# Side-chain changes in a nanobody against a PIN-family toxin

A largely helical protein surface that mixes hydrocarbon with polar groups poses a chemical problem: a binder must cover the former without leaving the latter short of hydrogen bonds. The target here was the PIN-family toxin component of a Nitrospirota toxin-antitoxin system, and the binder was a 116-residue nanobody.

Target sequence: MKVVIDCNIFISAGLNRGTCRDLIYELIEHHTVYFSPEIIEEYTVVINRPKFQKVPAFNLILQDLGTVAIIVKPVQLSFKLADPNDETYLATALTAKANVIITGNKKHFPLDEYEGVKILSPREFLDLL

Starting nanobody: EVQLVESGGGQVETGGSLRLSCQASGSTLSNYLAAWFRQRPGKEREFVATINSAFGTITYGSSVKGRFTISRDNAKSTVYLQMNSLKPEDTAVYYCYAGRYRLESWGQGTQVTVSS

Co-folded model of the target and the binder:
């Protein structure tokens, strides 16, 4: 599948071995992951937070994502969401013609689907496989 | 497997500068996280700086941010650490690191000594 990953999934994967880490390595091996420059910047800001600098897994996971990631320049949305950061993910996914945005915060997206892009939790995505 | 050799260590006065180099062989660094760690006398090995081969993302430890700069030259399979405004507490053995999922390599280390 063609996917965009919410930064909160990356944060969870960096903190603990678990579903989010397994998901990211499933994506690296078997799927297509899309980023935009704005999403890369958000990930970079997060891994530079003082509370995360003691967790080396963040840098290794980001390195491995970066070996397979495709970078797109998003087209501006014709509508707004409550959080401008969520607009960035949606704009990236629509521009890439992705199948899914994977997020731990589905409630930030009032619809379950936007122009063919589904909003799924990590568990919901893994259940499709 | 990648093999790593550090160079450029030595003795320097407080406020001085040094440039460390890490030469990789056996493989290119293009798919590896490159990093520097250090071990101060009587302390555990600690993170200094990382550079991601994709995205160009760079991370520094809080004690070196603003003073140290990590860089890489993929054509030469080399990672650098430019160390400026050196302090006595920067005295350590500096280790080059290259890593990816389930695969990591360490250099043998190079000594940096910062005198008062």
């Amino acid at each position: 599948m063609k996917v965009v990953i919410d930064c909160n999934i990356f944060i969870s994967a960096g903190l603990n071995r678990g579903t989010c880490r397994d998901l990211i390595y499933e994506l690296i091996e078997h799927h297509t992951v899309y980023f935009s420059p704005e999403i890369i910047e958000e990930y970079t800001v997060v891994i530079n937070r003082p509370k995360f600098q003691k967790v080396p897994a963040f840098n290794l996971i980001l390195q491995d994502l970066g070996t397979v990631a495709i970078i797109v320049k998003p087209v501006q949305l014709s509508f707004k969401l409550a959080d401008p950061n969520d607009e960035t993910y949606l704009a990236t996914a629509l521009t890439a013609k992705a199948n899914v945005i994977i997020t731990g915060n589905k409630k930030h997206f009032p619809l379950d689907e936007y122009e063919g892009v589904k909003i799924l939790s990590p568990r919901e995505f893994l259940d499709l496989l | 497997e990648v093999q790593l050799v550090e160079s450029g260590g030595g003795q320097v006065e407080t406020g001085g500068s040094l440039r460390l180099s890490c030469q990789a062989s056996g493989s290119t660094l293009s798919n590896y996280l490159a990093a520097w760690f250090r071990q101060r006398p009587g302390k555990e090995r600690e993170f200094v700086a990382t550079i991601n081969s994709a995205f160009g993302t760079i991370t520094y430890g809080s004690s070196v941010k603003g003073r140290f700069t990590i860089s890489r030259d993929n054509a030469k399979s080399t990672v650098y650490l430019q160390m400026n405004s050196l302090k006595p507490e920067d005295t350590a053995v500096y280790y080059c690191y290259a890593g990816r999922y389930r695969l990591e390599s360490w250099g043998q280390g190079t000594q940096v000594t910062v005198s008062s």

All structures and binding outcomes were estimated by computation, and none was measured. Residues were numbered sequentially along each chain, without an antibody numbering scheme. Each change was made to the working design, the best nanobody up to that point, and compared with it.

## 1. Tyrosine 97 to serine

Changing CDR3 tyrosine 97 to serine appeared, in the model, to impair binding severely. The tyrosine had only grazed target Leu60, and the variant could not be placed reliably on the target. So light a contact did not explain the loss; the ring may have supported the nanobody's own structure.

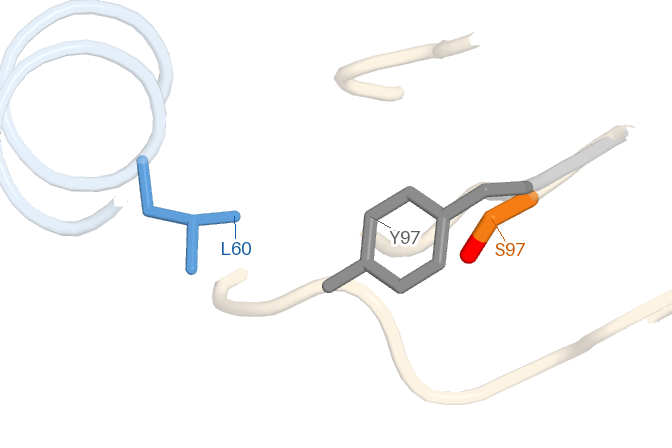
Tyrosine 97 to serine near target Leu60, laid onto the earlier pose, with the old side chain gray, the new one orange and target residues blue. The close-ups each come from a single predicted structure, whose polar contacts are dashed; the description keeps to bonds found in a majority of the models.

## 2. Serine 53 to tyrosine

Serine 53 to tyrosine, in CDR2, was predicted to be detrimental to binding. The serine had hydrogen-bonded to target Gln63 through both backbone and side chain, whereas the variant had no dependable binding mode. The ring was probably too bulky for this close polar contact.

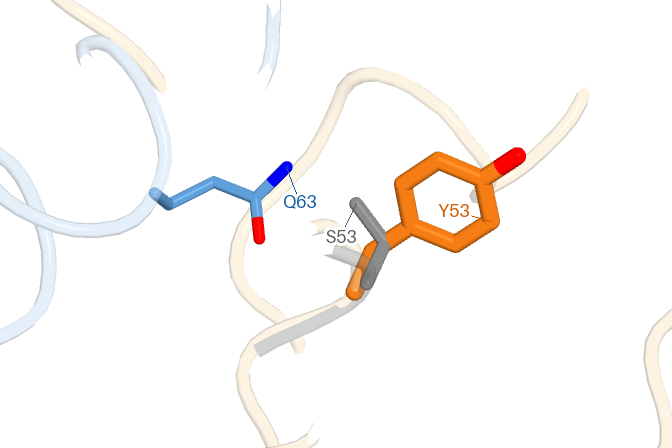
Serine 53 to tyrosine, with target Gln63.

## 3. Tyrosine 32 to serine

The CDR1 variant tyrosine 32 to serine was expected to be less able to bind. Tyr32 had made only marginal contact with target Gln63, yet without it the docking became uncertain. A role in shaping the loop was possible, but the contacts did not establish one.

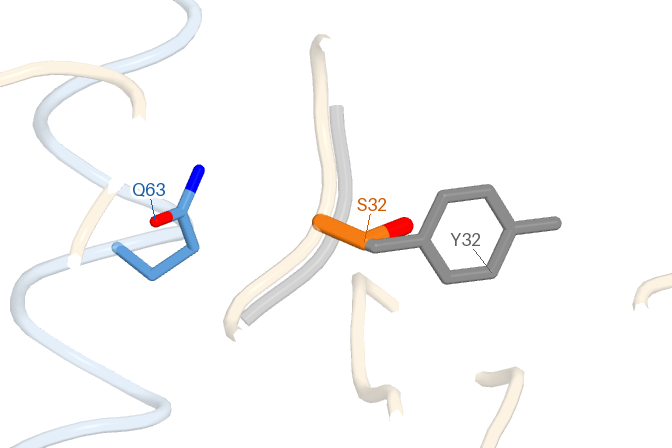
Tyrosine 32 to serine, with target Gln63.

## 4. Leucine 33 to serine

Predicted affinity after leucine 33 to serine stood far below that of the working design. This CDR1 leucine had rested against Asn59, Leu60 and Gln63 on a target helix, and no convincing complex emerged for the variant. A small polar side chain presumably left that patch uncovered.

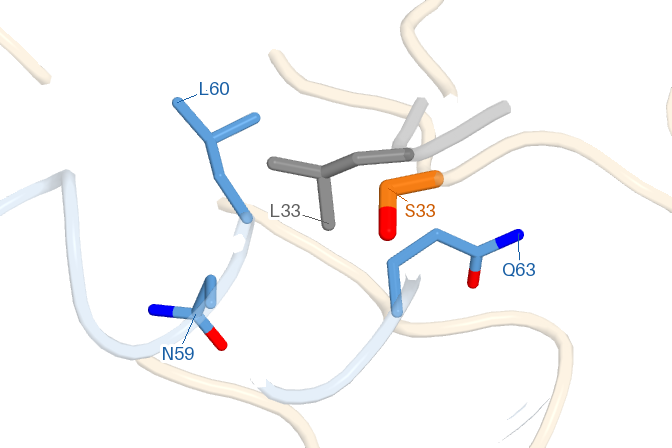
Leucine 33 to serine, with target Asn59, Leu60 and Gln63.

## 5. Asparagine 31 to lysine

With asparagine 31 to lysine, in CDR1, computed binding stayed about the same. A backbone hydrogen bond to target Gln63 gave way to glancing contacts with Gln63 and Thr67, suggesting that this bond was dispensable. The starting nanobody remained the working design.

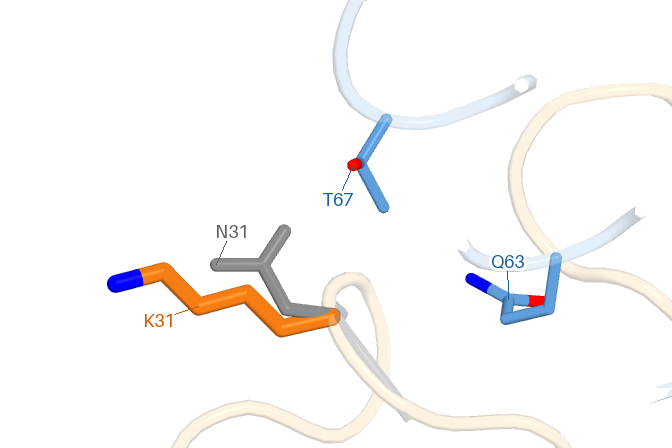
Asparagine 31 to lysine, with target Gln63 and Thr67.

## 6. Serine 53 to threonine

Following serine 53 to threonine, the nanobody was predicted to bind more tightly. Both hydrogen bonds to target Gln63 persisted, while binder Thr57 lost its packing against target Leu62. No new contact explained the gain, although threonine's branching may have steadied the loop while preserving the hydroxyl. The change was carried forward.

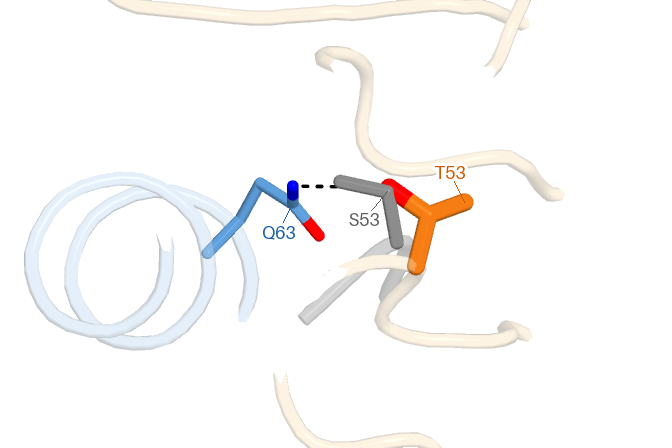
Serine 53 to threonine, with target Gln63.

## 7. Arginine 102 to tyrosine

Modeling arginine 102 to tyrosine, in CDR3, indicated impaired binding. The arginine had no stable partner, and the new ring lay against target Tyr25. Binder Phe37 and Tyr97 gained contact with target Pro56, as did binder Phe47 with target Gln53. However, binder Thr50 lost its hydrogen bond to target Asn59, and the added packing did not translate into an advantage.

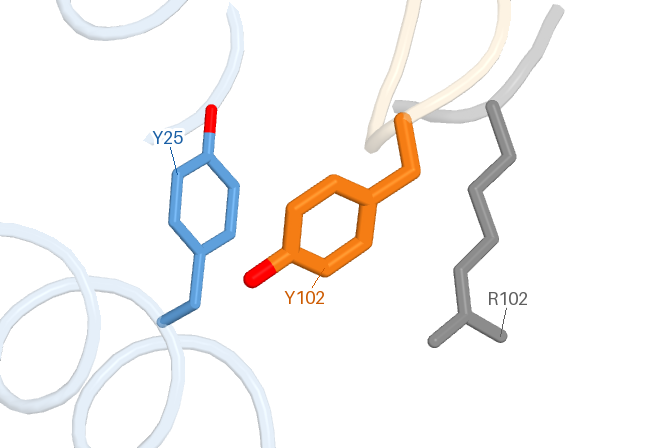
Arginine 102 to tyrosine, with target Tyr25.

## 8. Asparagine 52 to leucine

Asparagine 52 to leucine, in CDR2, was computed to be detrimental. The asparagine had touched target Gln63 and hydrogen-bonded to the backbone of Leu62. Leucine packed against both and against target Asn59, but its side chain could not form that bond. Binder Ala54 and Thr59 gained hydrogen bonds to target Gln63 and Asn48, respectively, while binder Thr50 lost its bond to Asn59 and Thr57 left target Thr44. The exchange of polar contacts may have been unfavorable overall.

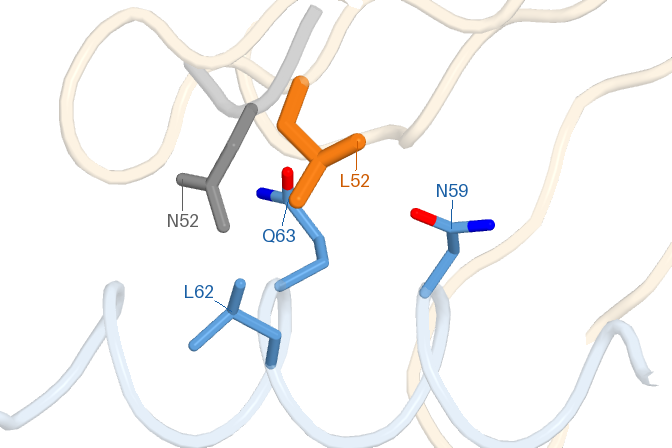
Asparagine 52 to leucine, with target Asn59, Leu62 and Gln63.

## 9. Threonine 53 to arginine

The threonine 53 to arginine variant was predicted to be far less able to bind. Threonine had bonded twice to target Gln63; with arginine, no trustworthy arrangement was found. Together with the tyrosine result, this suggested that the site suited only short side chains.

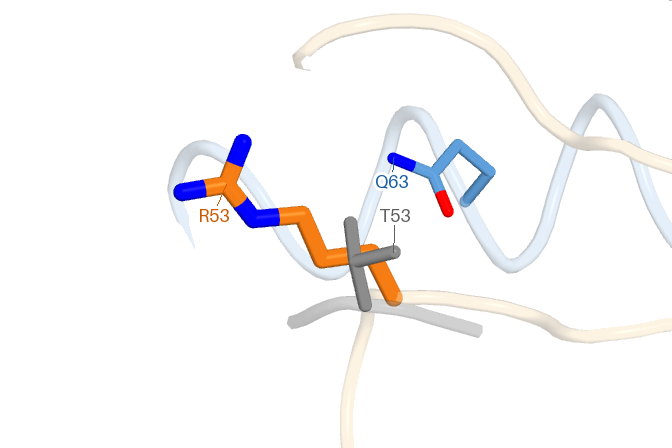
Threonine 53 to arginine, with target Gln63.

## 10. Threonine 59 to leucine

Expected affinity after threonine 59 to leucine, in CDR2, fell below that of the working design. The threonine had brushed target Ile47, Asn48 and Asn59, whereas leucine packed against Thr44 and Ile47. Binder Phe37, Phe47 and Tyr97 gained the same contacts as in design 7, but Thr50 again lost its hydrogen bond and Thr57 its contact with target Thr44. Leucine may have made its contacts at its neighbors' expense.

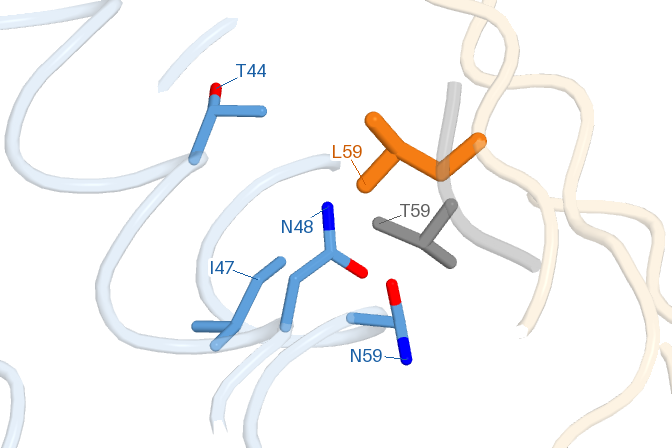
Threonine 59 to leucine, with target Thr44, Ile47, Asn48 and Asn59.

## 11. Tyrosine 101 to arginine

With tyrosine 101 to arginine, in CDR3, predicted binding went up. Arginine retained the packing against target Tyr25 and the backbone hydrogen bond to Asp64, and also reached Ile28. Binder Asn31, Phe37 and Phe47 gained contact with target Thr67, Pro56 and Gln53, respectively, although binder Thr57 left target Thr44. Arginine's long chain probably helped by spanning more surface, and its charge may have suited the nearby acidic residues, though no salt bridge was seen. This became the working design.

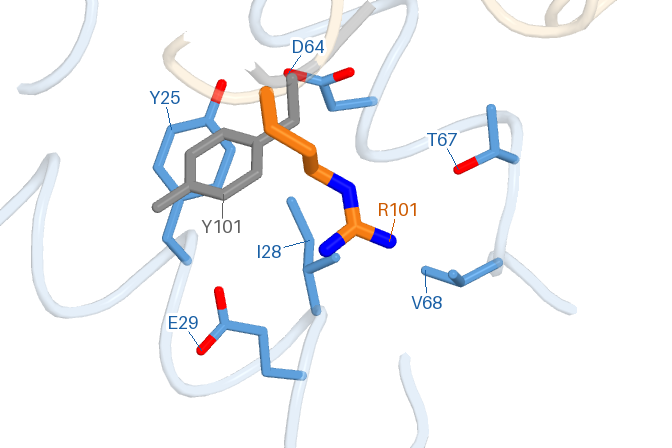
Tyrosine 101 to arginine, with target Tyr25, Ile28, Glu29, Asp64, Thr67 and Val68.

## 12. Leucine 33 to phenylalanine

Following leucine 33 to phenylalanine, the nanobody was expected to bind far less tightly. The ring met the same target residues, Asn59, Leu60 and Gln63, and binder Phe37 gained target Lys54. Yet binder Asn31, Arg101 and Glu104 lost their packing against target Thr67, Tyr25 and Leu60, respectively. With serine apparently too small, phenylalanine seemed large enough to pry neighboring contacts apart.

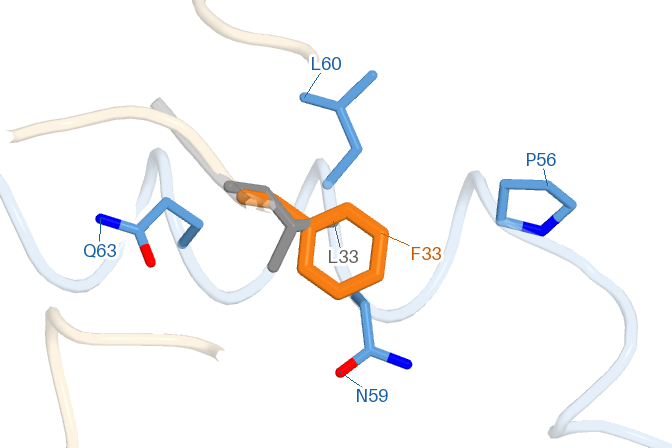
Leucine 33 to phenylalanine, with target Pro56, Asn59, Leu60 and Gln63.

## 13. Arginine 102 to tyrosine, alongside Arg101

Arginine 102 to tyrosine, modeled in the newer working design, again appeared to impair binding. Arg102 now formed a salt bridge with target Asp22, which was traded for ring packing against Tyr25. Losing that pairing plausibly mattered, but could not by itself explain design 7, where no steady bridge had existed.

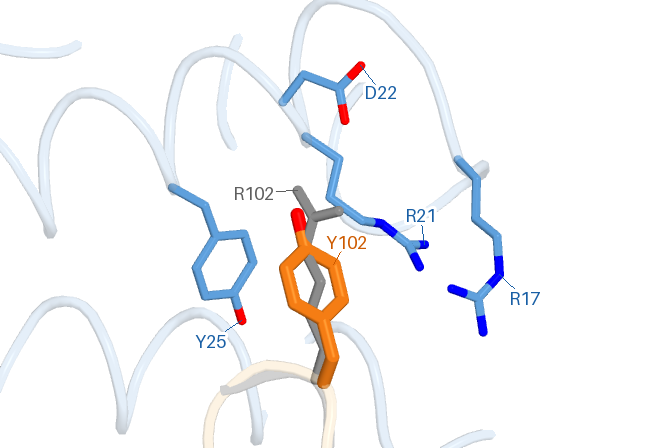
Arginine 102 to tyrosine, with target Arg17, Arg21, Asp22 and Tyr25.

## 14. Threonine 57 to isoleucine

Threonine 57 to isoleucine, in CDR2, was predicted to be beneficial. The threonine had scarcely reached target Thr44, whereas isoleucine packed against it. Keeping the branched shape while replacing the hydroxyl with a longer hydrocarbon arm probably filled the gap. The change was retained.

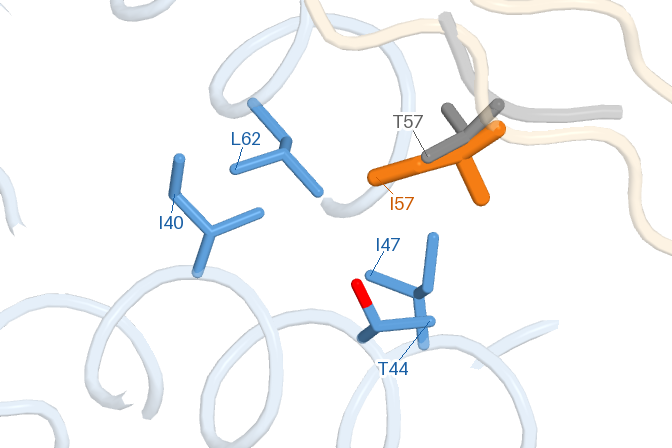
Threonine 57 to isoleucine, with target Ile40, Thr44, Ile47 and Leu62.

## 15. Asparagine 52 to leucine, alongside Ile57

The asparagine 52 to leucine variant was now computed to be about as able to bind as the working design. Here Asn52 only packed against target Gln63, so it had no hydrogen bond to forfeit, a possible reason for the difference from design 8. Leucine added contacts with target Ile47, Asn59 and Leu62, and binder Thr53 and Ala54 gained hydrogen bonds to Gln63. These brought no clear advantage, and asparagine was kept.

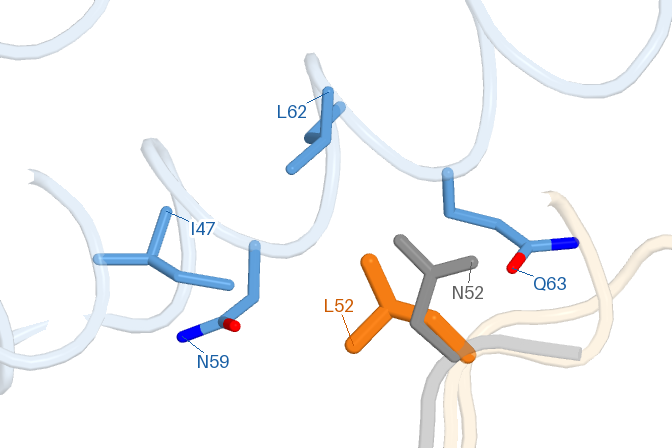
Asparagine 52 to leucine, with target Ile47, Asn59, Leu62 and Gln63.

## What the predictions favored

The best nanobody was design 14, carrying serine 53 to threonine, threonine 57 to isoleucine and tyrosine 101 to arginine. Its interface was modeled with confidence, and its predicted binding far exceeded that of the start.

Final nanobody: EVQLVESGGGQVETGGSLRLSCQASGSTLSNYLAAWFRQRPGKEREFVATINTAFGIITYGSSVKGRFTISRDNAKSTVYLQMNSLKPEDTAVYYCYAGRRRLESWGQGTQVTVSS

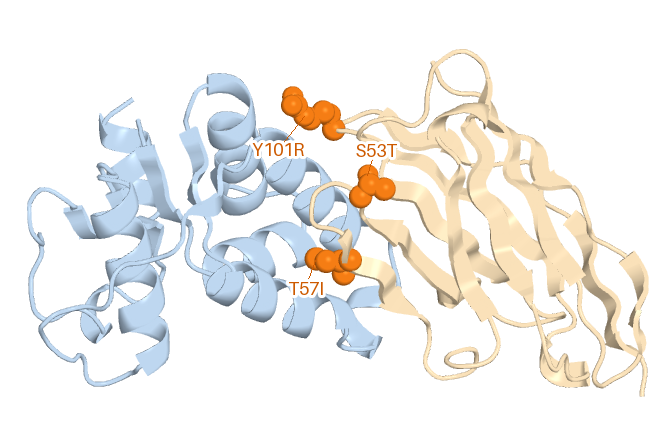
The final complex, with the target pale blue, the nanobody pale orange and the changed side chains as orange spheres.

The interface centered on the target helix bearing Asn59, Leu60 and Gln63. There the predictions favored a mid-sized leucine at binder position 33, a short hydroxyl-bearing residue at 53, preferably threonine, and an intact hydrogen bond from Thr50 to target Asn59. Binder Phe55, never varied, covered a largely nonpolar patch of target Phe35, Ile40, Leu62, Gly66, Ala69 and Ile71. Around this core, the predictions favored isoleucine at binder position 57 against target Thr44, threonine at 59 near target Asn48, and arginines at 101 and 102 toward target Tyr25, Ile28 and Asp22.

They disfavored bulky residues at binder positions 33 and 53, serine in place of Leu33, Tyr32 or Tyr97, and tyrosine at 102. Leucine offered no predicted gain at 52 and a loss at 59, so added packing was best avoided where it displaced existing hydrogen bonds.